Designing a minibinder against PhoB

The target is PhoB, the phosphate regulon response regulator of a two-component system in Thermosporothrix.

Target sequence: MTSIRQNEEGNPKQKTVLVIEDDTCNAEMLTLMLQQETPYSVISLTEDLEPTYLIRRVREIDPALLLLDYRLPRTTGLELYDRLQAIQELQHIPTIVITAGIERDQQEELEKRKIPLIYKPFEMDDFLRSIEEIIE

Starting binder sequence: SEAEYIKRLIKALKEWEFGEFAGWFEALLEEEDDEEMLELFEALIEEAEEEDERLYRYLKEIKKMAENQ

The structures and outcomes that follow are computed predictions, plausible but not checked by experiment.

1. We begin with Y5H and F18Q. The binder's Tyr5, in the first helix, hydrogen-bonds to the target's Glu28, while Phe18, in the following loop, has no lasting contact. Predicted affinity rises, and we keep both changes. His5 only grazes the target, and Gln18 makes no lasting contact either, but the binder's Glu15 gains a salt bridge to the target's Lys120. That may contribute, though we cannot tell which change is responsible.

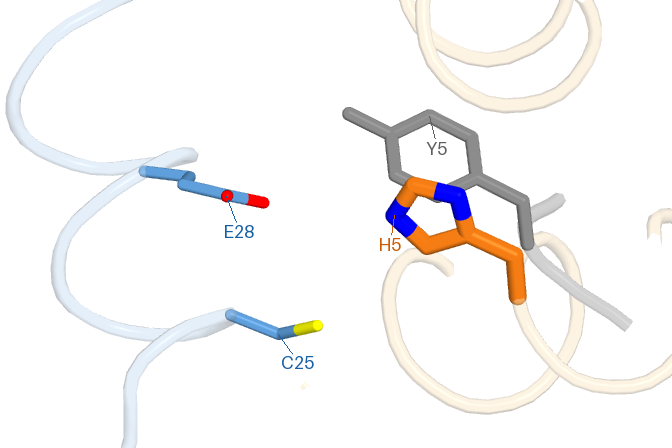
Y5H beside the target's Cys25 and Glu28, with the old side chain in gray, the new one in orange and target residues in blue. Dashes in these pictures mark polar contacts in a single prediction; a bond that most other predictions lack is treated as absent in the text.

2. Next come R8K and E15Q, both in the first helix. Arg8 rests on the target's Cys25, and Glu15 bonds to its Asn26, Lys120 and Phe122 backbone. The pair brings a predicted gain and is carried forward. Lys8 stays on Cys25, while Gln15 hydrogen-bonds to Lys120 and the backbones of Asn26 and Phe122. So the salt bridge at position 15 appears dispensable.

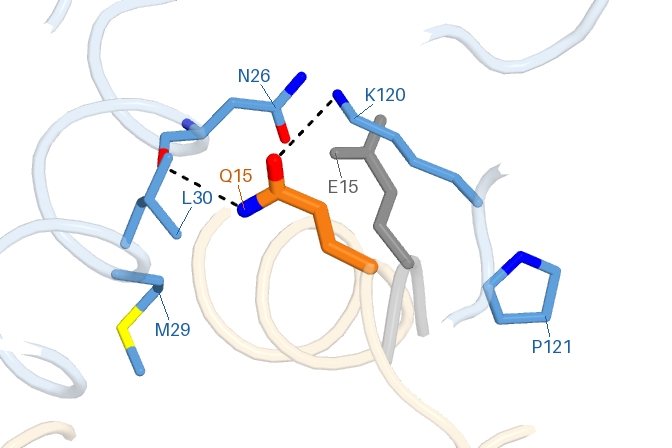
E15Q with the target's Asn26, Met29, Leu30, Lys120 and Pro121.

3. Now consider A12L and M65R. The binder's Ala12 sits against the target's Cys25, Asn26 and Met29, and Met65, in the fourth helix, touches the target's Glu28. The predicted loss is large. Leu12 meets the same neighbors and Arg65 adds a hydrogen bond to the target's Gln35, but the binder's Gln15 loses its bonds to Asn26 and Lys120. Leucine may be too bulky for this spot, although arginine could share the blame.

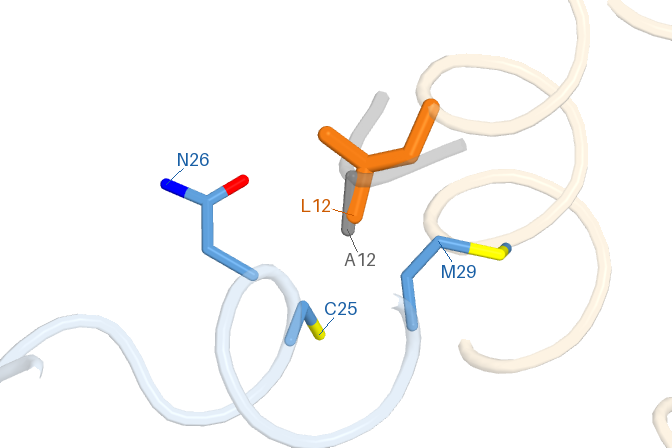
A12L with the target's Cys25, Asn26 and Met29.

4. This variant combines K14L and R54K. Lys14 just brushes the target's Pro121, whereas Arg54, in the fourth helix, lies on its Met124 and forms salt bridges with its Glu37 and Asp125. Predicted affinity is essentially unchanged, so neither change is kept. Leu14 remains peripheral, and Lys54 pairs with Glu37 but not Asp125. Retaining the positive charge may be enough.

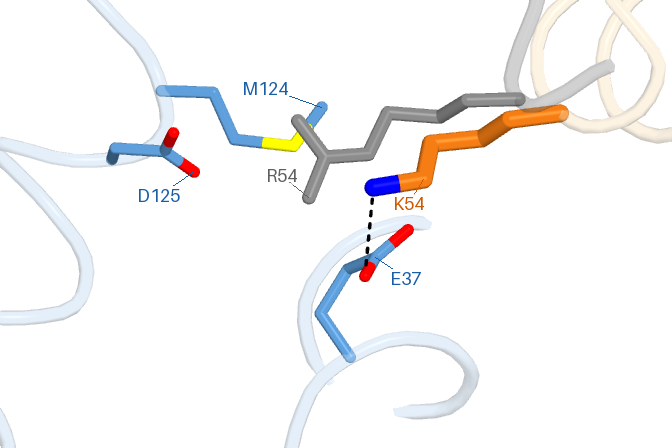
R54K with the target's Glu37, Met124 and Asp125.

5. Here R54K comes with E17I and E61F. The binder's Glu17, in the loop, touches the target's Pro121 and shares a backbone hydrogen bond with its Phe122, while Glu61, in the fourth helix, leans on its Leu32. Predicted affinity falls. Ile17 touches the target's Met124 and loses the backbone bond, Phe61 extends to the target's Gln36, and Gln15 lets go of Asn26. Since R54K seemed tolerated before, suspicion falls on the other two changes.

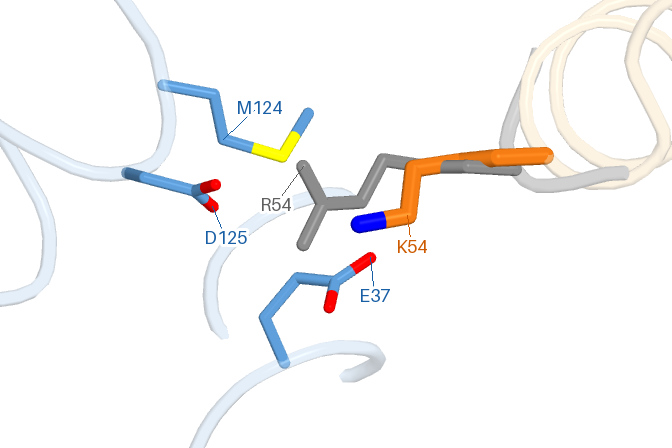
R54K in this variant, with the target's Glu37, Met124 and Asp125.

6. We now pair R54K with L13Y, replacing a first-helix leucine that lies against the target's Met29. This is expected to hurt. Tyr13 still touches Met29, while Lys54 now pairs only with the target's Asp125. Perhaps the ring fits poorly and shifts the binder, but the contacts do not settle it.

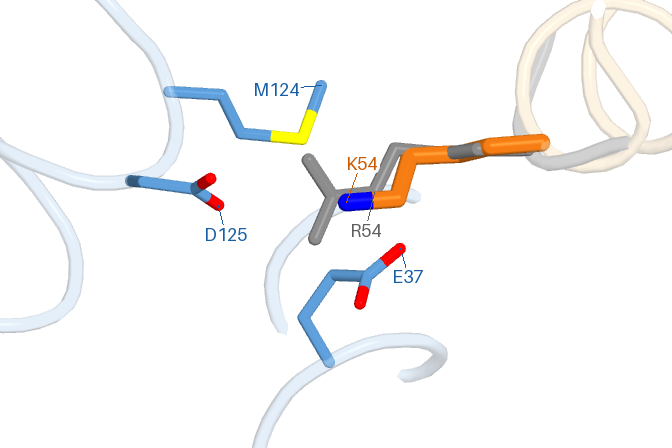
R54K in the L13Y variant, with the target's Glu37, Met124 and Asp125.

7. The next changes are Q15N and M65R. The binder's Gln15 links the target's Asn26, Lys120 and Phe122, and Met65 rests on its Glu28. Predicted affinity falls sharply. The variant cannot be placed reliably on the target, so there are no contacts to interpret. M65R has now appeared in two large predicted losses, which makes it suspect without isolating it.

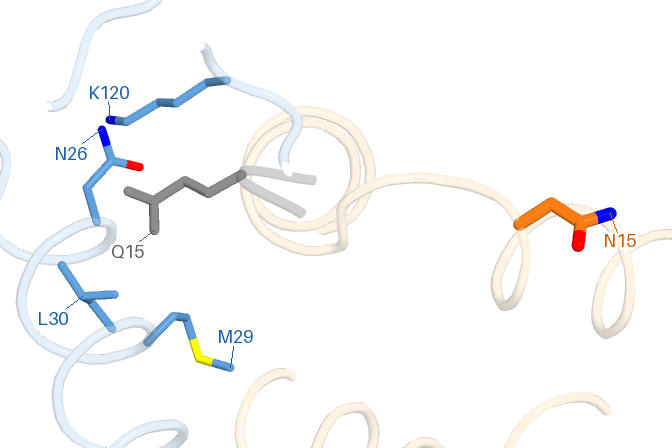
Q15N laid onto the earlier design's pose, with the target's Asn26, Met29, Leu30 and Lys120.

8. Take A12K and I62L. Both the binder's Ala12 and its Ile62, in the fourth helix, touch the target's Met29, and Ala12 also meets Cys25 and Asn26. Together the changes are predicted to be very harmful. Leu62 keeps its contact, and Lys12 even adds a salt bridge to the target's Asp23 and a hydrogen bond to Asn26. Yet Gln15 loses its bonds to Asn26 and Lys120, just as with A12L, suggesting that a large residue at position 12 disturbs the nearby fit.

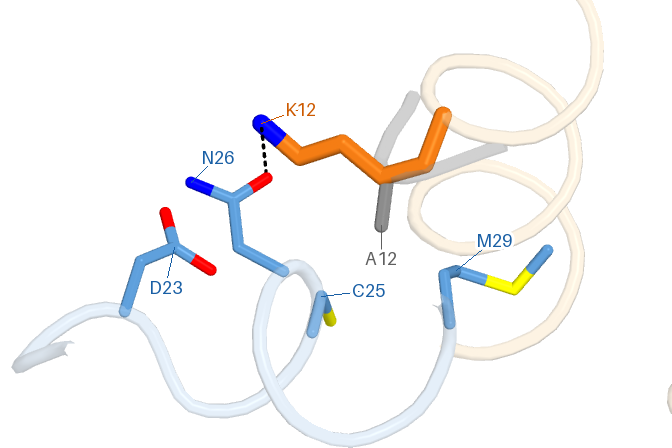
A12K with the target's Asp23, Cys25, Asn26 and Met29.

9. Along the fourth helix we have R57K and Y58H. Arg57 bonds to the target's Gln36 and Glu37. Tyr58 covers the target's Leu32, Met33, Gln36 and Met124 and hydrogen-bonds to Glu37. The result is a large predicted loss, with no dependable binding pose. Histidine is smaller and more polar than tyrosine, and lysine offers fewer hydrogen bonds than arginine, so either could weaken this patch.

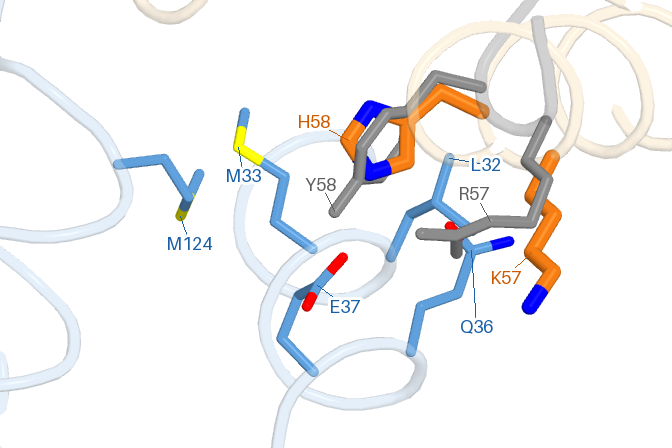
Y58H and R57K with the target's Leu32, Met33, Gln36, Glu37 and Met124.

10. Q15M and R54E replace the glutamine between the target's Asn26 and Lys120 and the arginine paired with its Glu37 and Asp125. They are expected to hurt badly, and again the complex has no trustworthy arrangement. Placing a negative charge beside two acidic target residues is a likely cause, though the methionine's part is unknown.

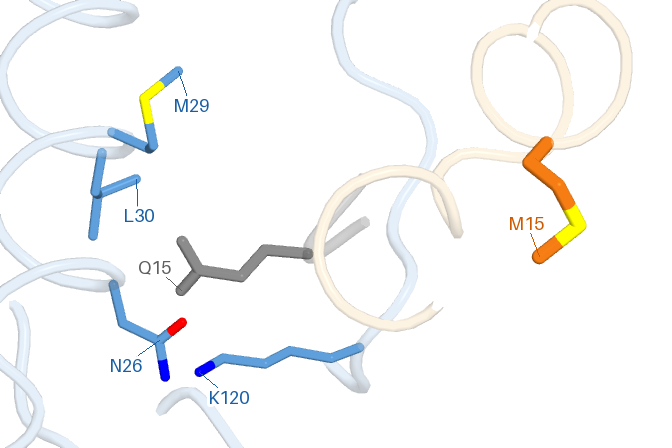
Q15M laid onto the earlier design's pose, with the target's Asn26, Met29, Leu30 and Lys120.

11. E49K and E53P alter the binder's third and fourth helices, at glutamates with no persistent target contact. The pair is predicted to be harmless but offers no gain, and we leave it behind. Neither new residue engages the target, which probably explains the indifference.

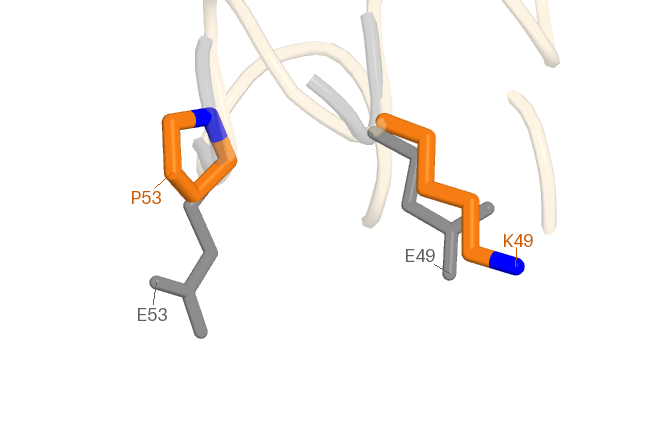
E49K and E53P, with no target residue close enough to draw.

12. Now we make H5K, Q15G and E17L. His5 grazes the target's Cys25 and Glu28, Gln15 bonds to its Asn26, Lys120 and Phe122, and Glu17 meets its Pro121 and the Phe122 backbone. The combination is predicted to be helpful and becomes the best design so far. Lys5 forms a salt bridge with Glu28, Leu17 lies on the target's Phe122 and Met124, and Gly15 hardly touches anything. Meanwhile the binder's Trp16 leaves Met124, gains contact with the target's Asn26 and Leu30, and hydrogen-bonds to the Asn26 backbone. Glycine may make room for the tryptophan to reseat, but the three changes share the credit.

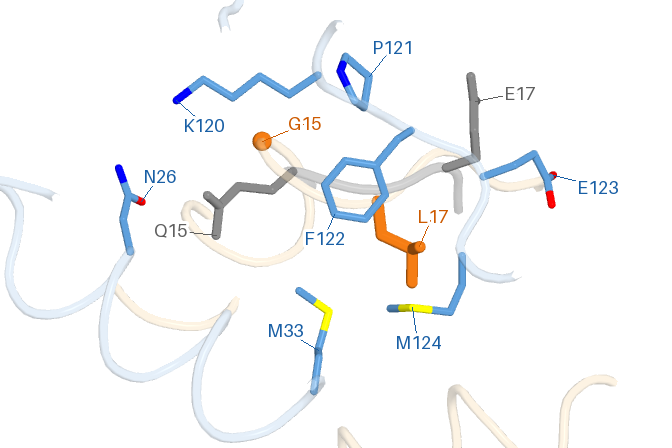
Q15G and E17L with the target's Asn26, Met33, Lys120, Pro121, Phe122 and Met124.

13. From that design we try W16Y, Q18F and Y58I. The binder's Trp16 sits among the target's Asn26, Met29, Leu30, Met33, Ile98, Lys120 and Phe122. Gln18 now shares a backbone hydrogen bond with Phe122, and Tyr58 spans the target's Met29, Met33, Gln36, Glu37 and Met124. We see a predicted loss. Tyr16 no longer reaches Asn26, Ile98 or Lys120, Phe18 trades the backbone bond for contact with Met33, and Ile58 retains only Met29 and Met33. Any of these could matter.

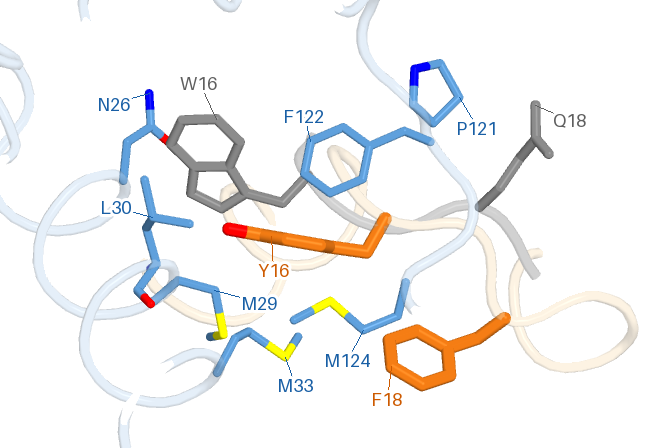
W16Y and Q18F with the target's Asn26, Met29, Leu30, Met33, Pro121, Phe122 and Met124.

14. With L13H and W16F, we change the leucine on the target's Met29 and the tryptophan in the neighboring pocket. Predicted affinity drops steeply. His13 reaches the target's Leu30 and Phe122, but Phe16 touches only its Met29, Met33 and Met124, and the binder's Leu17 loses its contacts. Phenylalanine is smaller than tryptophan and lacks its ring NH, while histidine brings polarity to a greasy surface, so both plausibly contribute.

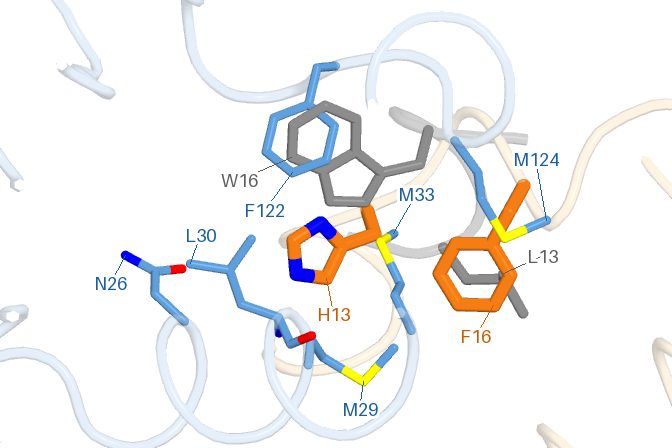
W16F and L13H, with the old binder laid onto the new pose, beside the target's Asn26, Met29, Leu30, Met33, Phe122 and Met124.

15. R54D and R57I replace the binder's arginines that face the target's Gln36, Glu37 and Asp125. A large predicted loss follows. Asp54 makes no lasting contact, Ile57 merely skims Gln36, and the binder shifts, with its Trp16 coming away from the target's Asn26. As with R54E, the likely explanation is that this acidic patch favors positive partners.

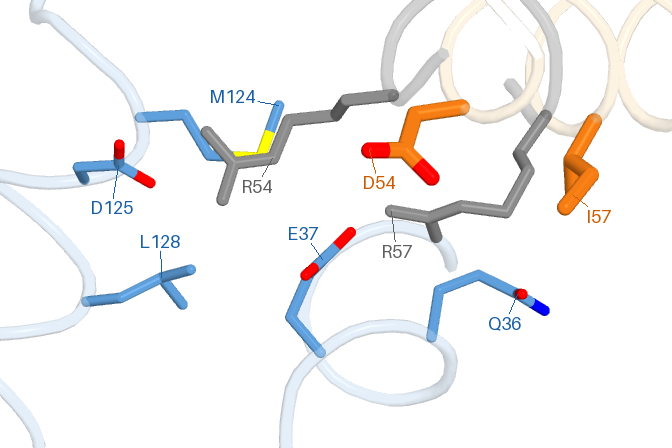
R54D and R57I with the target's Gln36, Glu37, Met124, Asp125 and Leu128.

16. In L13V and L17M, the outgoing leucines touch the target's Met29 and its Phe122 and Met124, respectively. Predicted affinity holds level, and we keep the leucines. Val13 contacts Met29 and the target's Met33, and Met17 contacts Met33 and Met124. These nonpolar substitutes seem to serve about equally well.

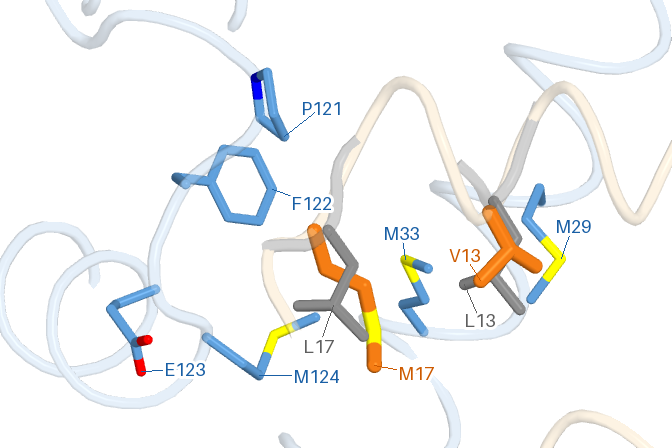
L17M and L13V with the target's Met29, Met33, Pro121, Phe122 and Met124.

17. We turn to A12S and Q18R. The binder's Ala12 touches the target's Asn26 and Met29, and Gln18 lies along its Pro121 and Phe122. The changes are predicted to be neutral and are not adopted. Ser12 hydrogen-bonds to Asn26 and the target's Cys25 backbone, while Arg18 keeps the Phe122 backbone bond and adds one to Pro121. Serine is probably small enough to fit, and the new bonds may only repay the cost of displacing water.

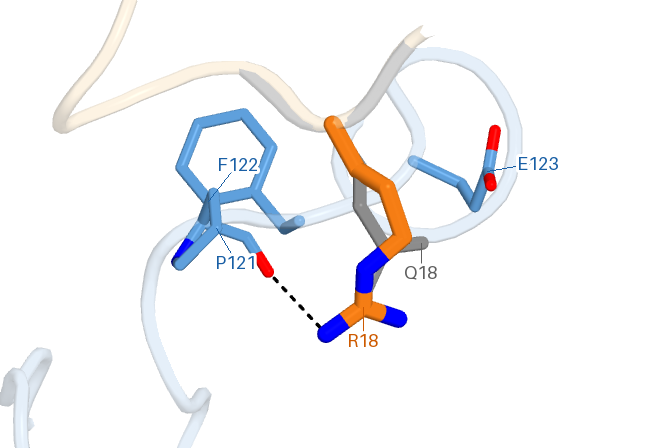
Q18R with the target's Pro121, Phe122 and Glu123.

The best design overall is variant 12, which differs from the start by Y5K, R8K, E15G, E17L and F18Q. Its predicted gain over the start is large, and its interface is modelled with confidence.

Final binder sequence: SEAEKIKKLIKALKGWLQGEFAGWFEALLEEEDDEEMLELFEALIEEAEEEDERLYRYLKEIKKMAENQ

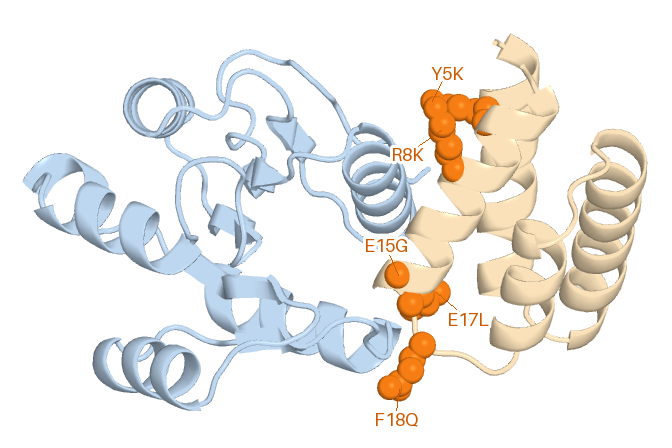
The whole final complex, with the target in pale blue, the binder in pale orange and side chains that differ from the start as orange spheres.

So what does this target want? Bearing in mind that every change was tested alongside others, the predictions favor tryptophan at binder position 16, reaching into the pocket around the target's Leu30, Ile98 and Phe122 and bonding to its Asn26 backbone. Around it they favor glycine at 15, a small residue such as alanine or serine at 12, and aliphatic side chains at 13 and 17, such as leucine at both. Glutamine or arginine suits position 18, whose backbone pairs with the target's Phe122, and lysine at 5 complements the target's Glu28.

On the binder's fourth helix, the predictions favor tyrosine at 58, covering the target's methionines and bonding to its Glu37, with positive residues at 54 and 57, preferably the existing arginines, facing Glu37 and Asp125. They argue against bulk at 12, rings at 13, smaller residues at 16 or 58, acids at 54 and possibly arginine at 65. Extra polar contacts alone are no guarantee of a predicted gain, especially when they disturb the surrounding fit.